# Designing a minibinder against a SUKH-4 immunity protein

Target, a SUKH-4 immunity protein from Actinomycetes: MGDERAGMARRAEGAEGLLLGRIVGDPWIVDLLRQFDFDLARVAGGPPEAVRLPNGEPLEMIAGDGAGGAFMLVGKGDTRPVLYVGSEGQGGLIATDLRAALALVVGISSIHDATAVPYGDDRGARLRDWLARTDEEIREYWPELDAERTRLRQALDLPEADGLLETLHRLAADEDHRPISEAGDRYEPMVDAPVA

Starting binder: DDEDEKLIEKIEKLIREIPPLMKKLMRSGFKDEKIKEKLEKALERLEEALEEFKGEDDPDTSDARELIRQAMEMIRYVRRKLDR

Structure prediction before any mutation:
């Protein structure tokens, strides 16, 4: 019974590791997350390009989207923030941990939609109206959207995305977590600068 | 069935929407060829999905939903860029 075995078991039992293990162990969860554009199979293809963070924190890709973007865990430990690296040259932090990232992925139409309108000083009212309209468009062809969201939330013990929108905008504005390309160019922000 | 009809209708609508949007994008002087290429690929994949639904094959509704969602997200993104 080496210490290496105990270390591996402890990592698998951490909140992040247990959540990832729950997903990969259940084909219906993997498939439904893919329909929410969180596709674990895309890890094999890698991110759109090699990127780094200004502070050198390690990155681990855990899923991709259909546009070729990447969801990446930042740093080390059991509660790593999640970075999005967009194939369109936009990127930044989206969530404080994996559970929050999944809650967003499941609960909104897309990360791009959720960052397209400022959170604002109206407690996110305009942003929520926008997201409600994008959800109406999805329901036109996916009337089970709400039921499938509930199904994933219950299976993975996810919070509602609504309570995460302010944090998403704050994290996405963090200039210290903008991806840097091999050429040294900083990715564009996912949120626009506030207009006075 | 009713689910397939809704998916087919949405796919057909998107196939009609993308080409005019690509024309607007090209006329605006937008230089990001990645976005143009992604719209072209989305259109191709939607057309393939439509043929699958209208053929004798048993279509995969989860694949169709994924394609529709990605196409709609890209359309919204392009429209936002054109409004800047």
């Amino acid at each position: 019974m080496g210490d290496e075995r105990a270390g591996m078991a402890r990592r698998a039992e951490g909140a992040e590791g247990l959540l990832l293990g729950r997903i990969v162990g259940d084909p219906w969860i993997v498939d439904l997350l893919r329909q929410f554009d969180f596709d674990l199979a895309r890890v094999a293809g890698g991110p759109p390009e090699a990127v780094r963070l200004p502070n050198g924190e390690p990155l681990e890709m855990i899923a991709g989207d259909g546009a070729g973007g990447a969801f990446m865990l930042v740093g080390k430990g059991d509660t790593r923030p999640v970075l999005y690296v967009g194939s369109e040259g936009q990127g930044g932090l989206i969530a404080t941990d994996l559970r929050a990232a999944l809650a967003l992925v499941v609960g909104i139409s897309s990360i791009h939609d959720a960052t397209a309108v400022p959170y604002g000083d109206d407690r996110g009212a305009r942003l929520r109206d926008w997201l409600a309209r994008t959800d109406e468009e999805i329901r036109e062809y996916w009337p089970e959207l709400d039921a499938e969201r509930t199904r994933l939330r219950q299976a993975l013990d996810l919070p509602e995305a609504d309570g995460l929108l302010e944090t998403l905008h704050r994290l996405a504005a963090d200039e210290d977590h903008r991806p840097i390309s091999e050429a040294g160019d900083r990715y564009e922000p996912m949120v626009d600068a506030p207009v006075a | 069935d009713d689910e397939d009809e809704k998916l087919i209708e949405k796919i057909e609508k998107l196939i009609r929407e993308i080409p005019p949007l690509m024309k607007k994008l090209m006329r605006s002087g937008f230089k990001d060829e990645k976005i143009k290429e992604k719209l072209e690929k989305a259109l191709e994949r939607l057309e393939e999905a439509l043929e699958e639904f209208k053929g004798e094959d048993d279509p995969d509704t989860s694949d169709a939903r994924e394609l529709i969602r990605q196409a709609m997200e890209m359309i919204r993104y392009v429209r936002r860029k054109l409004d800047r």

Nothing here has been tested at the bench: all structures and effects on binding are a model's predictions.

## Aspartate 63 and isoleucine 68 to tryptophan

The starting binder is our first reference. In its third helix, Asp63 forms a salt bridge with target Arg34, and Ile68 rests against target Tyr141. With both changed to tryptophan, the variant is much less likely to bind, by the model, and has no reliable placement on the target. The lost charge pair, the added bulk or both could be responsible.

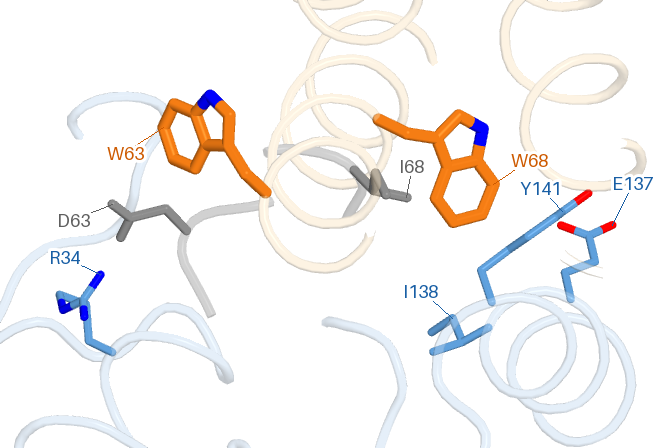
Tryptophans 63 and 68 (orange) and the old side chains (gray), with target Arg34, Glu137, Ile138 and Tyr141 (blue). Each close-up shows one of several predicted models, with close polar atoms joined by dashes; the description keeps to bonds found in a majority of the models.

## Isoleucine 15 to valine

Ile15, in the binder's first helix, makes no lasting contact with the target. Shortening it to valine lowers the predicted chance of binding and leaves the complex uncertain. Target contacts cannot explain this; the binder's own packing may suffer.

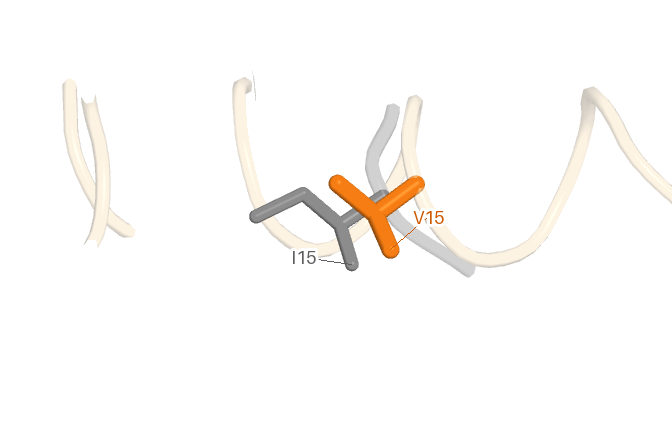
Isoleucine 15 to valine, with no target residue near enough to draw.

## Arginine 69 to proline, arginine 76 to lysine

Both arginines lie in the third helix. Arg69 touches target Phe36 and Ser109, hydrogen-bonding to the serine's backbone. Arg76 lies against target Asp113, Trp130 and Thr134 and forms salt bridges with Asp113 and Glu137.

The model finds this variant far less likely to bind and cannot place it with confidence. Proline tends to break helices, and lysine lacks arginine's broad hydrogen-bonding tip, so either substitution could do harm.

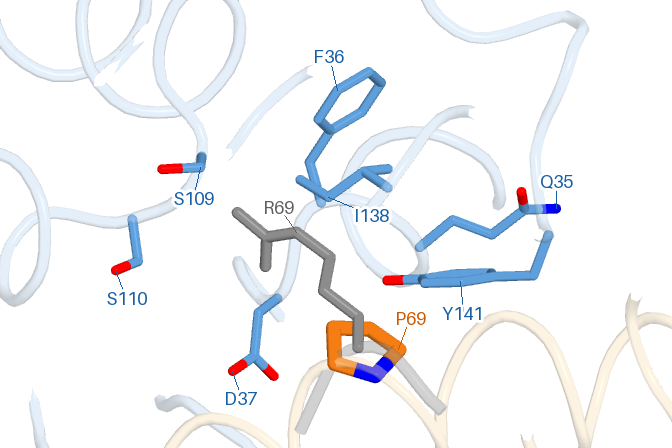
Arginine 69 to proline, with target residues including Phe36, Asp37 and Ser109.

## Glutamate 73 to glutamine, tyrosine 77 to asparagine

Further along the third helix, Glu73 touches target Ser110 and His112 and sits near the like charge of Asp37. Tyr77 only grazes target Glu88 and Gln90.

Binding is about as likely as before, by the model, so the reference stays. Gln73 hydrogen-bonds to His112, and Asn77 to Glu88. New hydrogen bonds need not bring a gain, perhaps because they replace equally good bonds to water.

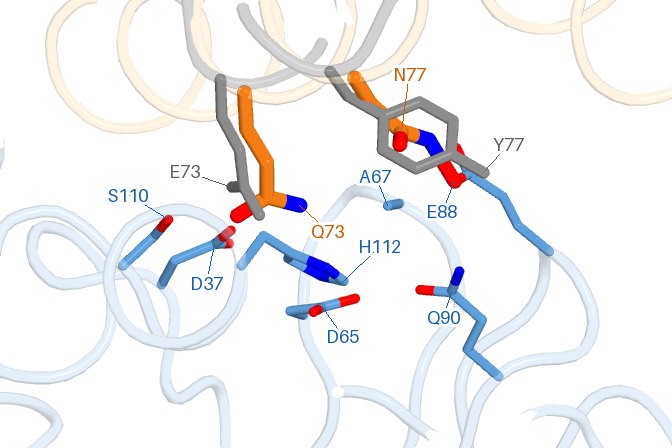
Glutamate 73 to glutamine and tyrosine 77 to asparagine, with target residues including Asp37, Glu88 and His112.

## Arginine 76 to asparagine

This substitution affects only Arg76, with its salt bridges to target Asp113 and Glu137. The predicted likelihood of binding falls sharply, and no dependable complex emerges. Short, neutral asparagine probably cannot span the two acids or cover target Trp130 as arginine does.

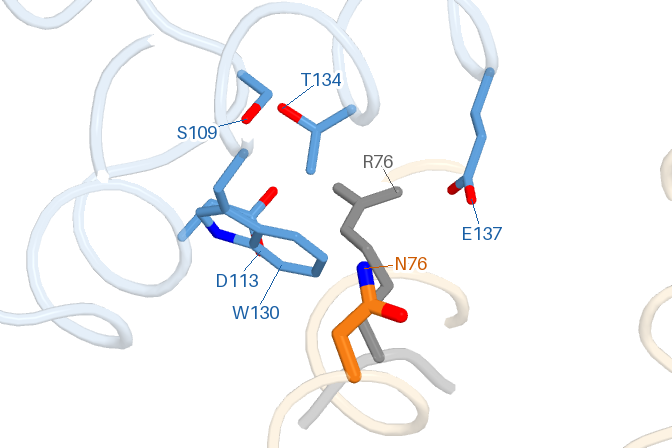
Arginine 76 to asparagine, with target residues including Asp113, Trp130 and Glu137.

## Lysine 6 to phenylalanine

Lys6, in the first helix, just brushes target Glu140. Phenylalanine leaves the modelled chance of binding essentially unchanged and is not kept. Its ring lies against Glu140 and Tyr141, while binder Leu7 loses its packing on that tyrosine, so one contact may simply replace another.

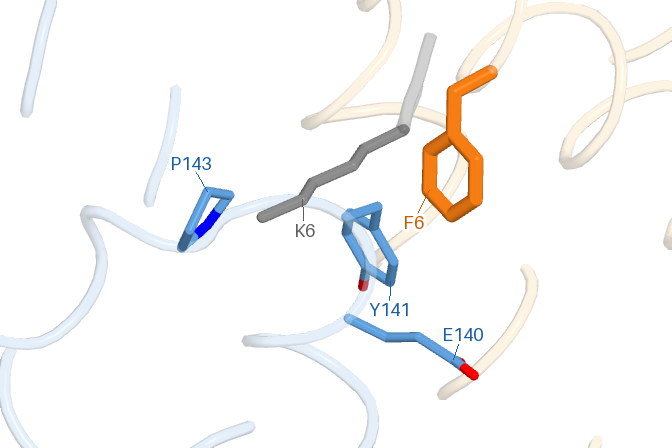
Lysine 6 to phenylalanine, with target Glu140, Tyr141 and Pro143.

## Lysine 10 to arginine, arginine 65 to glycine

Lys10, in the first helix, pairs with target Glu140 and touches Tyr141. Arg65, in the third, leans on target Tyr141 and Trp142.

By the model, the variant is much less likely to bind, and its position is unresolved. Glycine is the natural suspect, since it removes a side chain from the aromatic patch and favors helices poorly, but the two substitutions are not tested separately.

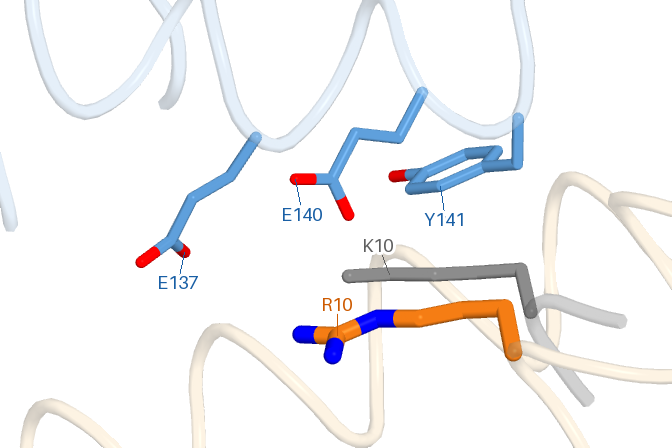
Lysine 10 to arginine, with target Glu137, Glu140 and Tyr141.

## Glutamine 70 to aspartate, tyrosine 77 to phenylalanine

In the third helix, Gln70 hydrogen-bonds to target Asp37 and touches Gly66, while Tyr77 skims target Glu88 and Gln90. This variant is more likely to bind, by the model, and becomes the reference.

Phe77 settles against Glu88. Asp70 keeps the Gly66 contact but puts a negative charge near Asp37, normally a drawback. Meanwhile, binder Arg69 gains a salt bridge with Asp37 and a hydrogen bond to the backbone of target Arg34, and binder Glu66 no longer sits close to target Asp37 and Asp39. The gain may come from this rearrangement or from the ring's packing; neither substitution can be credited alone.

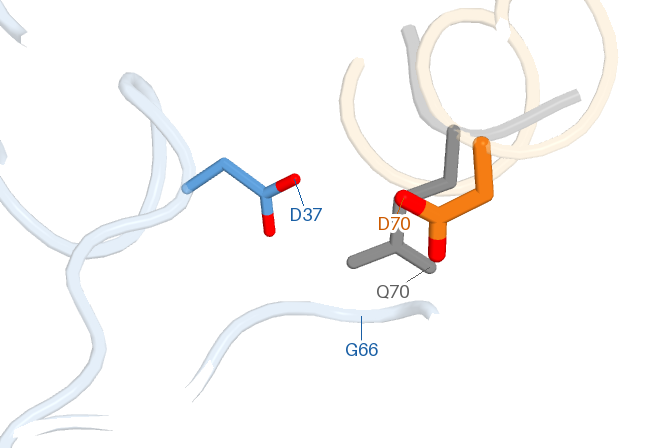
Glutamine 70 to aspartate, with target Asp37 and Gly66.

## Glutamate 73 to valine

In the new reference, Glu73 touches target Ser110 and remains near the negative Asp37. With valine here, the model rates binding as far more likely, and this variant takes over as the reference.

Val73 fits against target Ser110 and His112, and the repulsion is gone. Glutamine also removed the charge, yet brought no gain when paired with Asn77. That suggests the compact, nonpolar shape matters too, although the surrounding residues differ between the two variants.

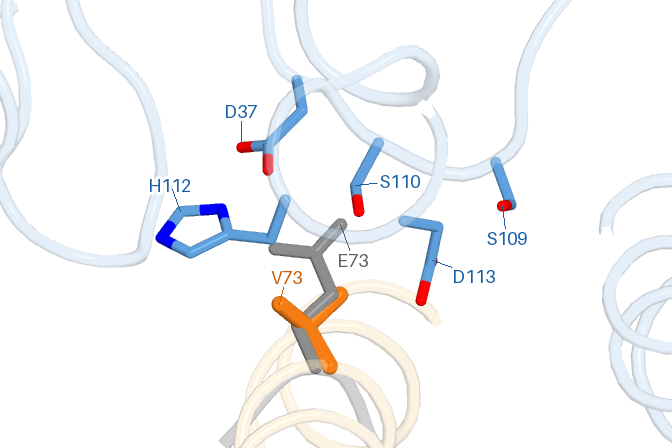
Glutamate 73 to valine, with target residues including Asp37, Ser110 and His112.

## Proline 19 to alanine, glutamate 66 to isoleucine

Pro19, in the first helix, has no persistent target contact. Glu66, in the third, lies against target Arg34 and forms a salt bridge with it. The variant is less likely to bind, by the model.

Ala19 also stays clear of the target. Ile66 touches Arg34 and Gln35 but cannot pair charges, and binder Arg69 loses its bond to the Arg34 backbone. These losses could matter, but so could the change at position 19.

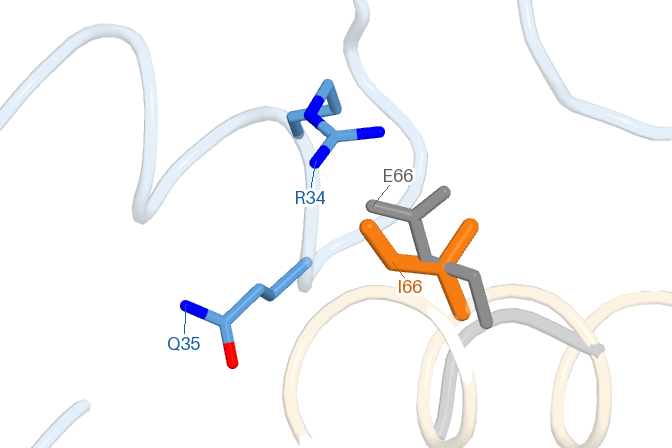
Glutamate 66 to isoleucine, with target Arg34 and Gln35.

## Proline 19 to alanine, methionine 26 to phenylalanine

Neither of these first-helix residues holds a steady contact with the target. Changing them together makes binding less likely in the model. The new side chains make no steady contact either, and small shifts elsewhere, such as binder Ile35 leaving target Glu88, offer no clear explanation.

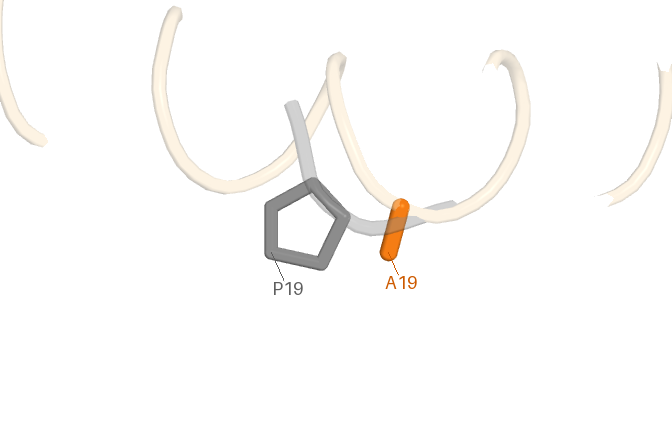
Proline 19 to alanine, with no target residue within drawing range.

## Arginine 69 to lysine

Arg69 now forms a salt bridge with target Asp37 and hydrogen-bonds to the backbone of Arg34 and Gln35. Lysine preserves the charge, yet the variant is predicted to be much less likely to bind.

Lys69 turns to the backbone of target Phe36 and Ser109 and touches Ser110, giving up Asp37. Binder Lys38, in the second helix, also loses its salt bridge with target Glu88. Positive charge alone appears insufficient at position 69; the side chain's fit seems to count.

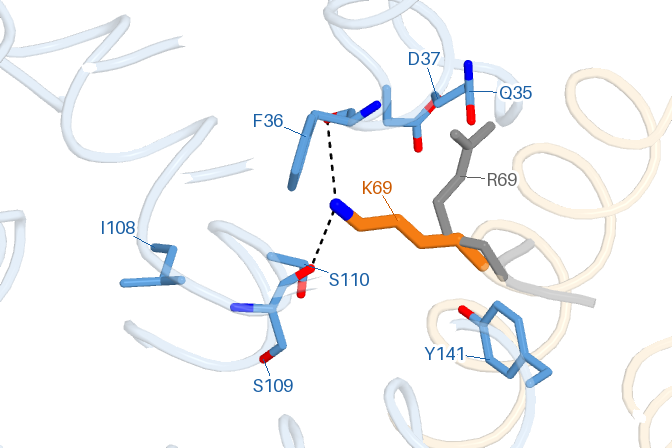
Arginine 69 to lysine, with target residues including Phe36, Asp37, Ser109 and Ser110.

## Arginine 69 to leucine, arginine 80 to lysine

Arg69, the partner of target Asp37, changes here along with Arg80, which sits late in the third helix, hydrogen-bonds to the backbone of target Ala116 and touches Trp130. The model sees little difference in the likelihood of binding, and the reference stands.

Lys80 keeps the bond to Ala116, while Leu69 nestles against target Phe36 and Ile138. Nonpolar packing may make up for arginine's lost polar contacts in a way that Lys69 could not.

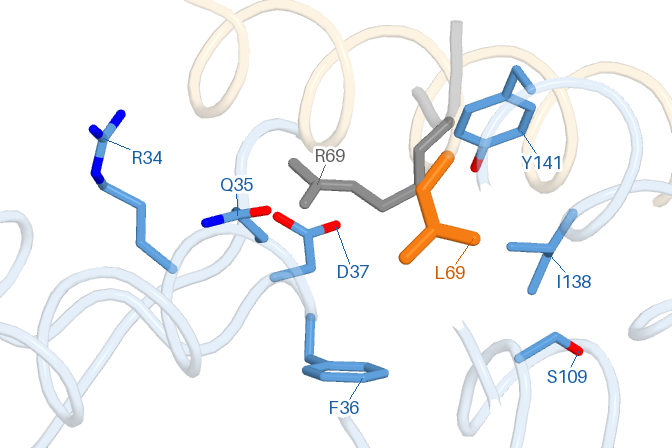
Arginine 69 to leucine, with target residues including Phe36, Asp37 and Ile138.

## Arginine 76 to leucine

Arg76 still links target Asp113 and Glu137 and lies against Trp130 and Thr134. Leucine makes binding far less likely, by the model, with no trustworthy docking. A nonpolar replacement does not suit this site, presumably because it leaves both acids without their partner.

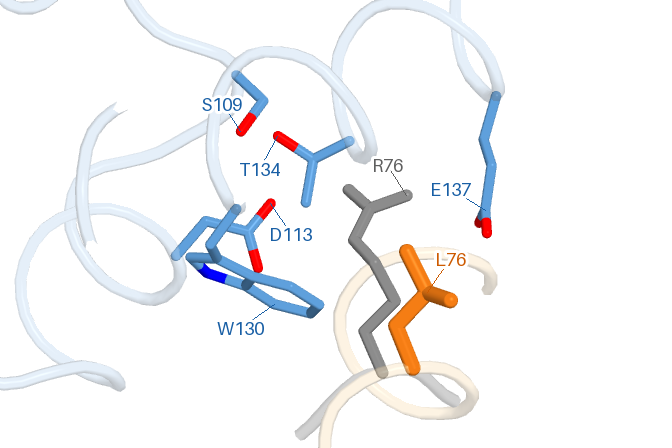
Arginine 76 to leucine, with target residues including Asp113, Trp130 and Glu137.

## Proline 19 to alanine

Pro19, which has no steady hold on the target, is now changed alone. The predicted chance of binding drops steeply. Ala19 gains no contact; binder Leu7 meets target Tyr141, and binder Ile35 leaves Glu88, which hardly explains so large an effect.

Proline may shape the first helix in a way that positions the rest of the binder. This substitution could also account for both earlier declines involving Ala19, so neither Ile66 nor Phe26 is shown to be harmful.

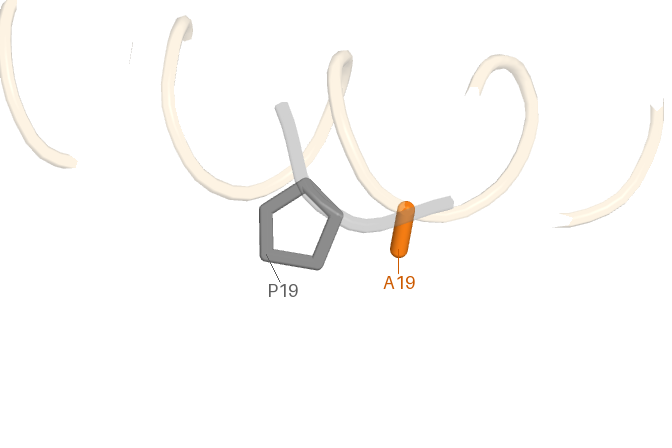
Proline 19 to alanine, too far from the target for any of its residues to appear.

## Arginine 76 to methionine, arginine 84 to glutamine

Arg76 bridges target Asp113 and Glu137, whereas Arg84, at the binder's tail, only glances off target Ala116 and Asp192. This variant is much less likely to bind, by the model, which finds no convincing arrangement for it. Methionine is long but uncharged, so the lost salt bridges are the likeliest cause, though Gln84 may contribute.

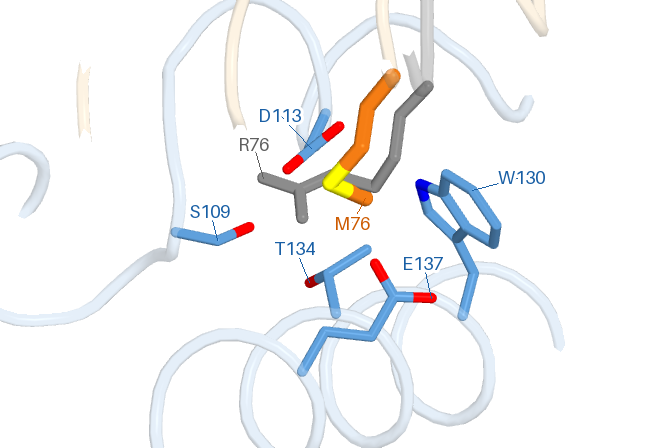
Arginine 76 to methionine, with target residues including Asp113, Trp130 and Glu137.

## Leucine 7 to tyrosine

Leu7, in the first helix, only lightly touches target Tyr141 in the reference. With tyrosine, the model judges binding far less likely.

The binder shifts, and Tyr7 merely grazes target Trp142. Binder Lys10 loses its salt bridge with Glu140, Arg65 leaves Tyr141, and Arg69 loses its bond to the Arg34 backbone. The larger ring probably does not fit without displacing its neighbors.

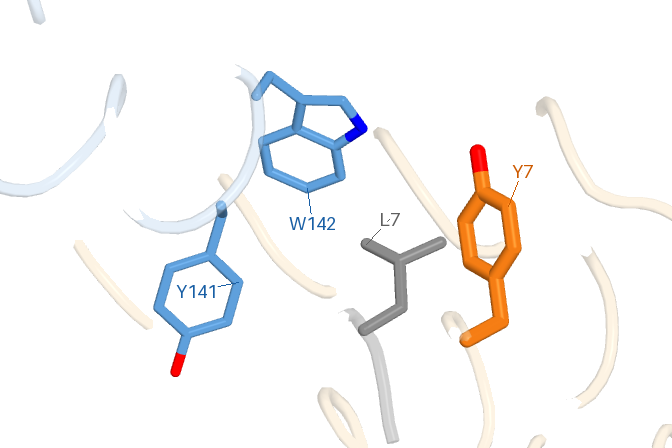
Leucine 7 to tyrosine, with target Tyr141 and Trp142.

## The final design

The best design carries glutamine 70 to aspartate, glutamate 73 to valine and tyrosine 77 to phenylalanine. By the model, it is far more likely to bind than the starting binder, and its interface is predicted with confidence.

Final binder: DDEDEKLIEKIEKLIREIPPLMKKLMRSGFKDEKIKEKLEKALERLEEALEEFKGEDDPDTSDARELIRDAMVMIRFVRRKLDR

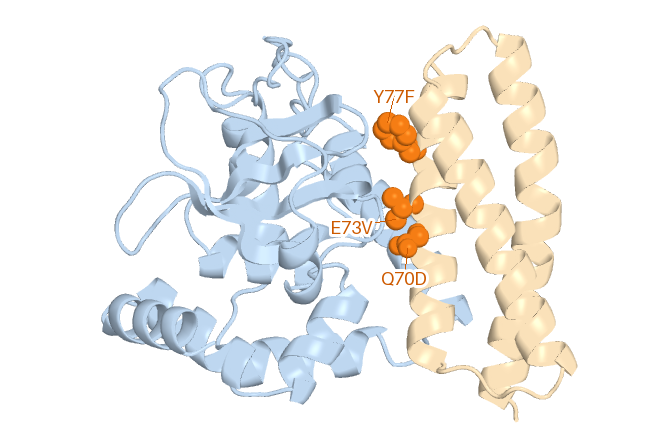
The final complex, with the target pale blue, the binder pale orange and the changed side chains as orange spheres.

## What this target wants from a binder

The predictions favor an interface carried by the binder's third helix. They most consistently call for arginine at 76, between target Asp113 and Glu137 and against Trp130. At 73 they prefer a compact, nonpolar side chain against target Ser110 and His112. Position 69 suits arginine reaching target Asp37, or leucine against Phe36 and Ile138, the latter seen only alongside Lys80. Asp70 and Phe77 are favored as a pair.

The best model also keeps acidic residues at 63 and 66 facing target Arg34, and Lys10, Arg65, Ile68 and Met72 around target Tyr141. Binder Lys38 pairs with target Glu88, and Arg80 bonds to the Ala116 backbone. The individual importance of these contacts is untested.

The predictions argue against replacing Arg76, and against glutamate at 73, lysine at 69 or tyrosine at 7. They also favor keeping Ile15 and Pro19, even though neither makes steady contact with the target.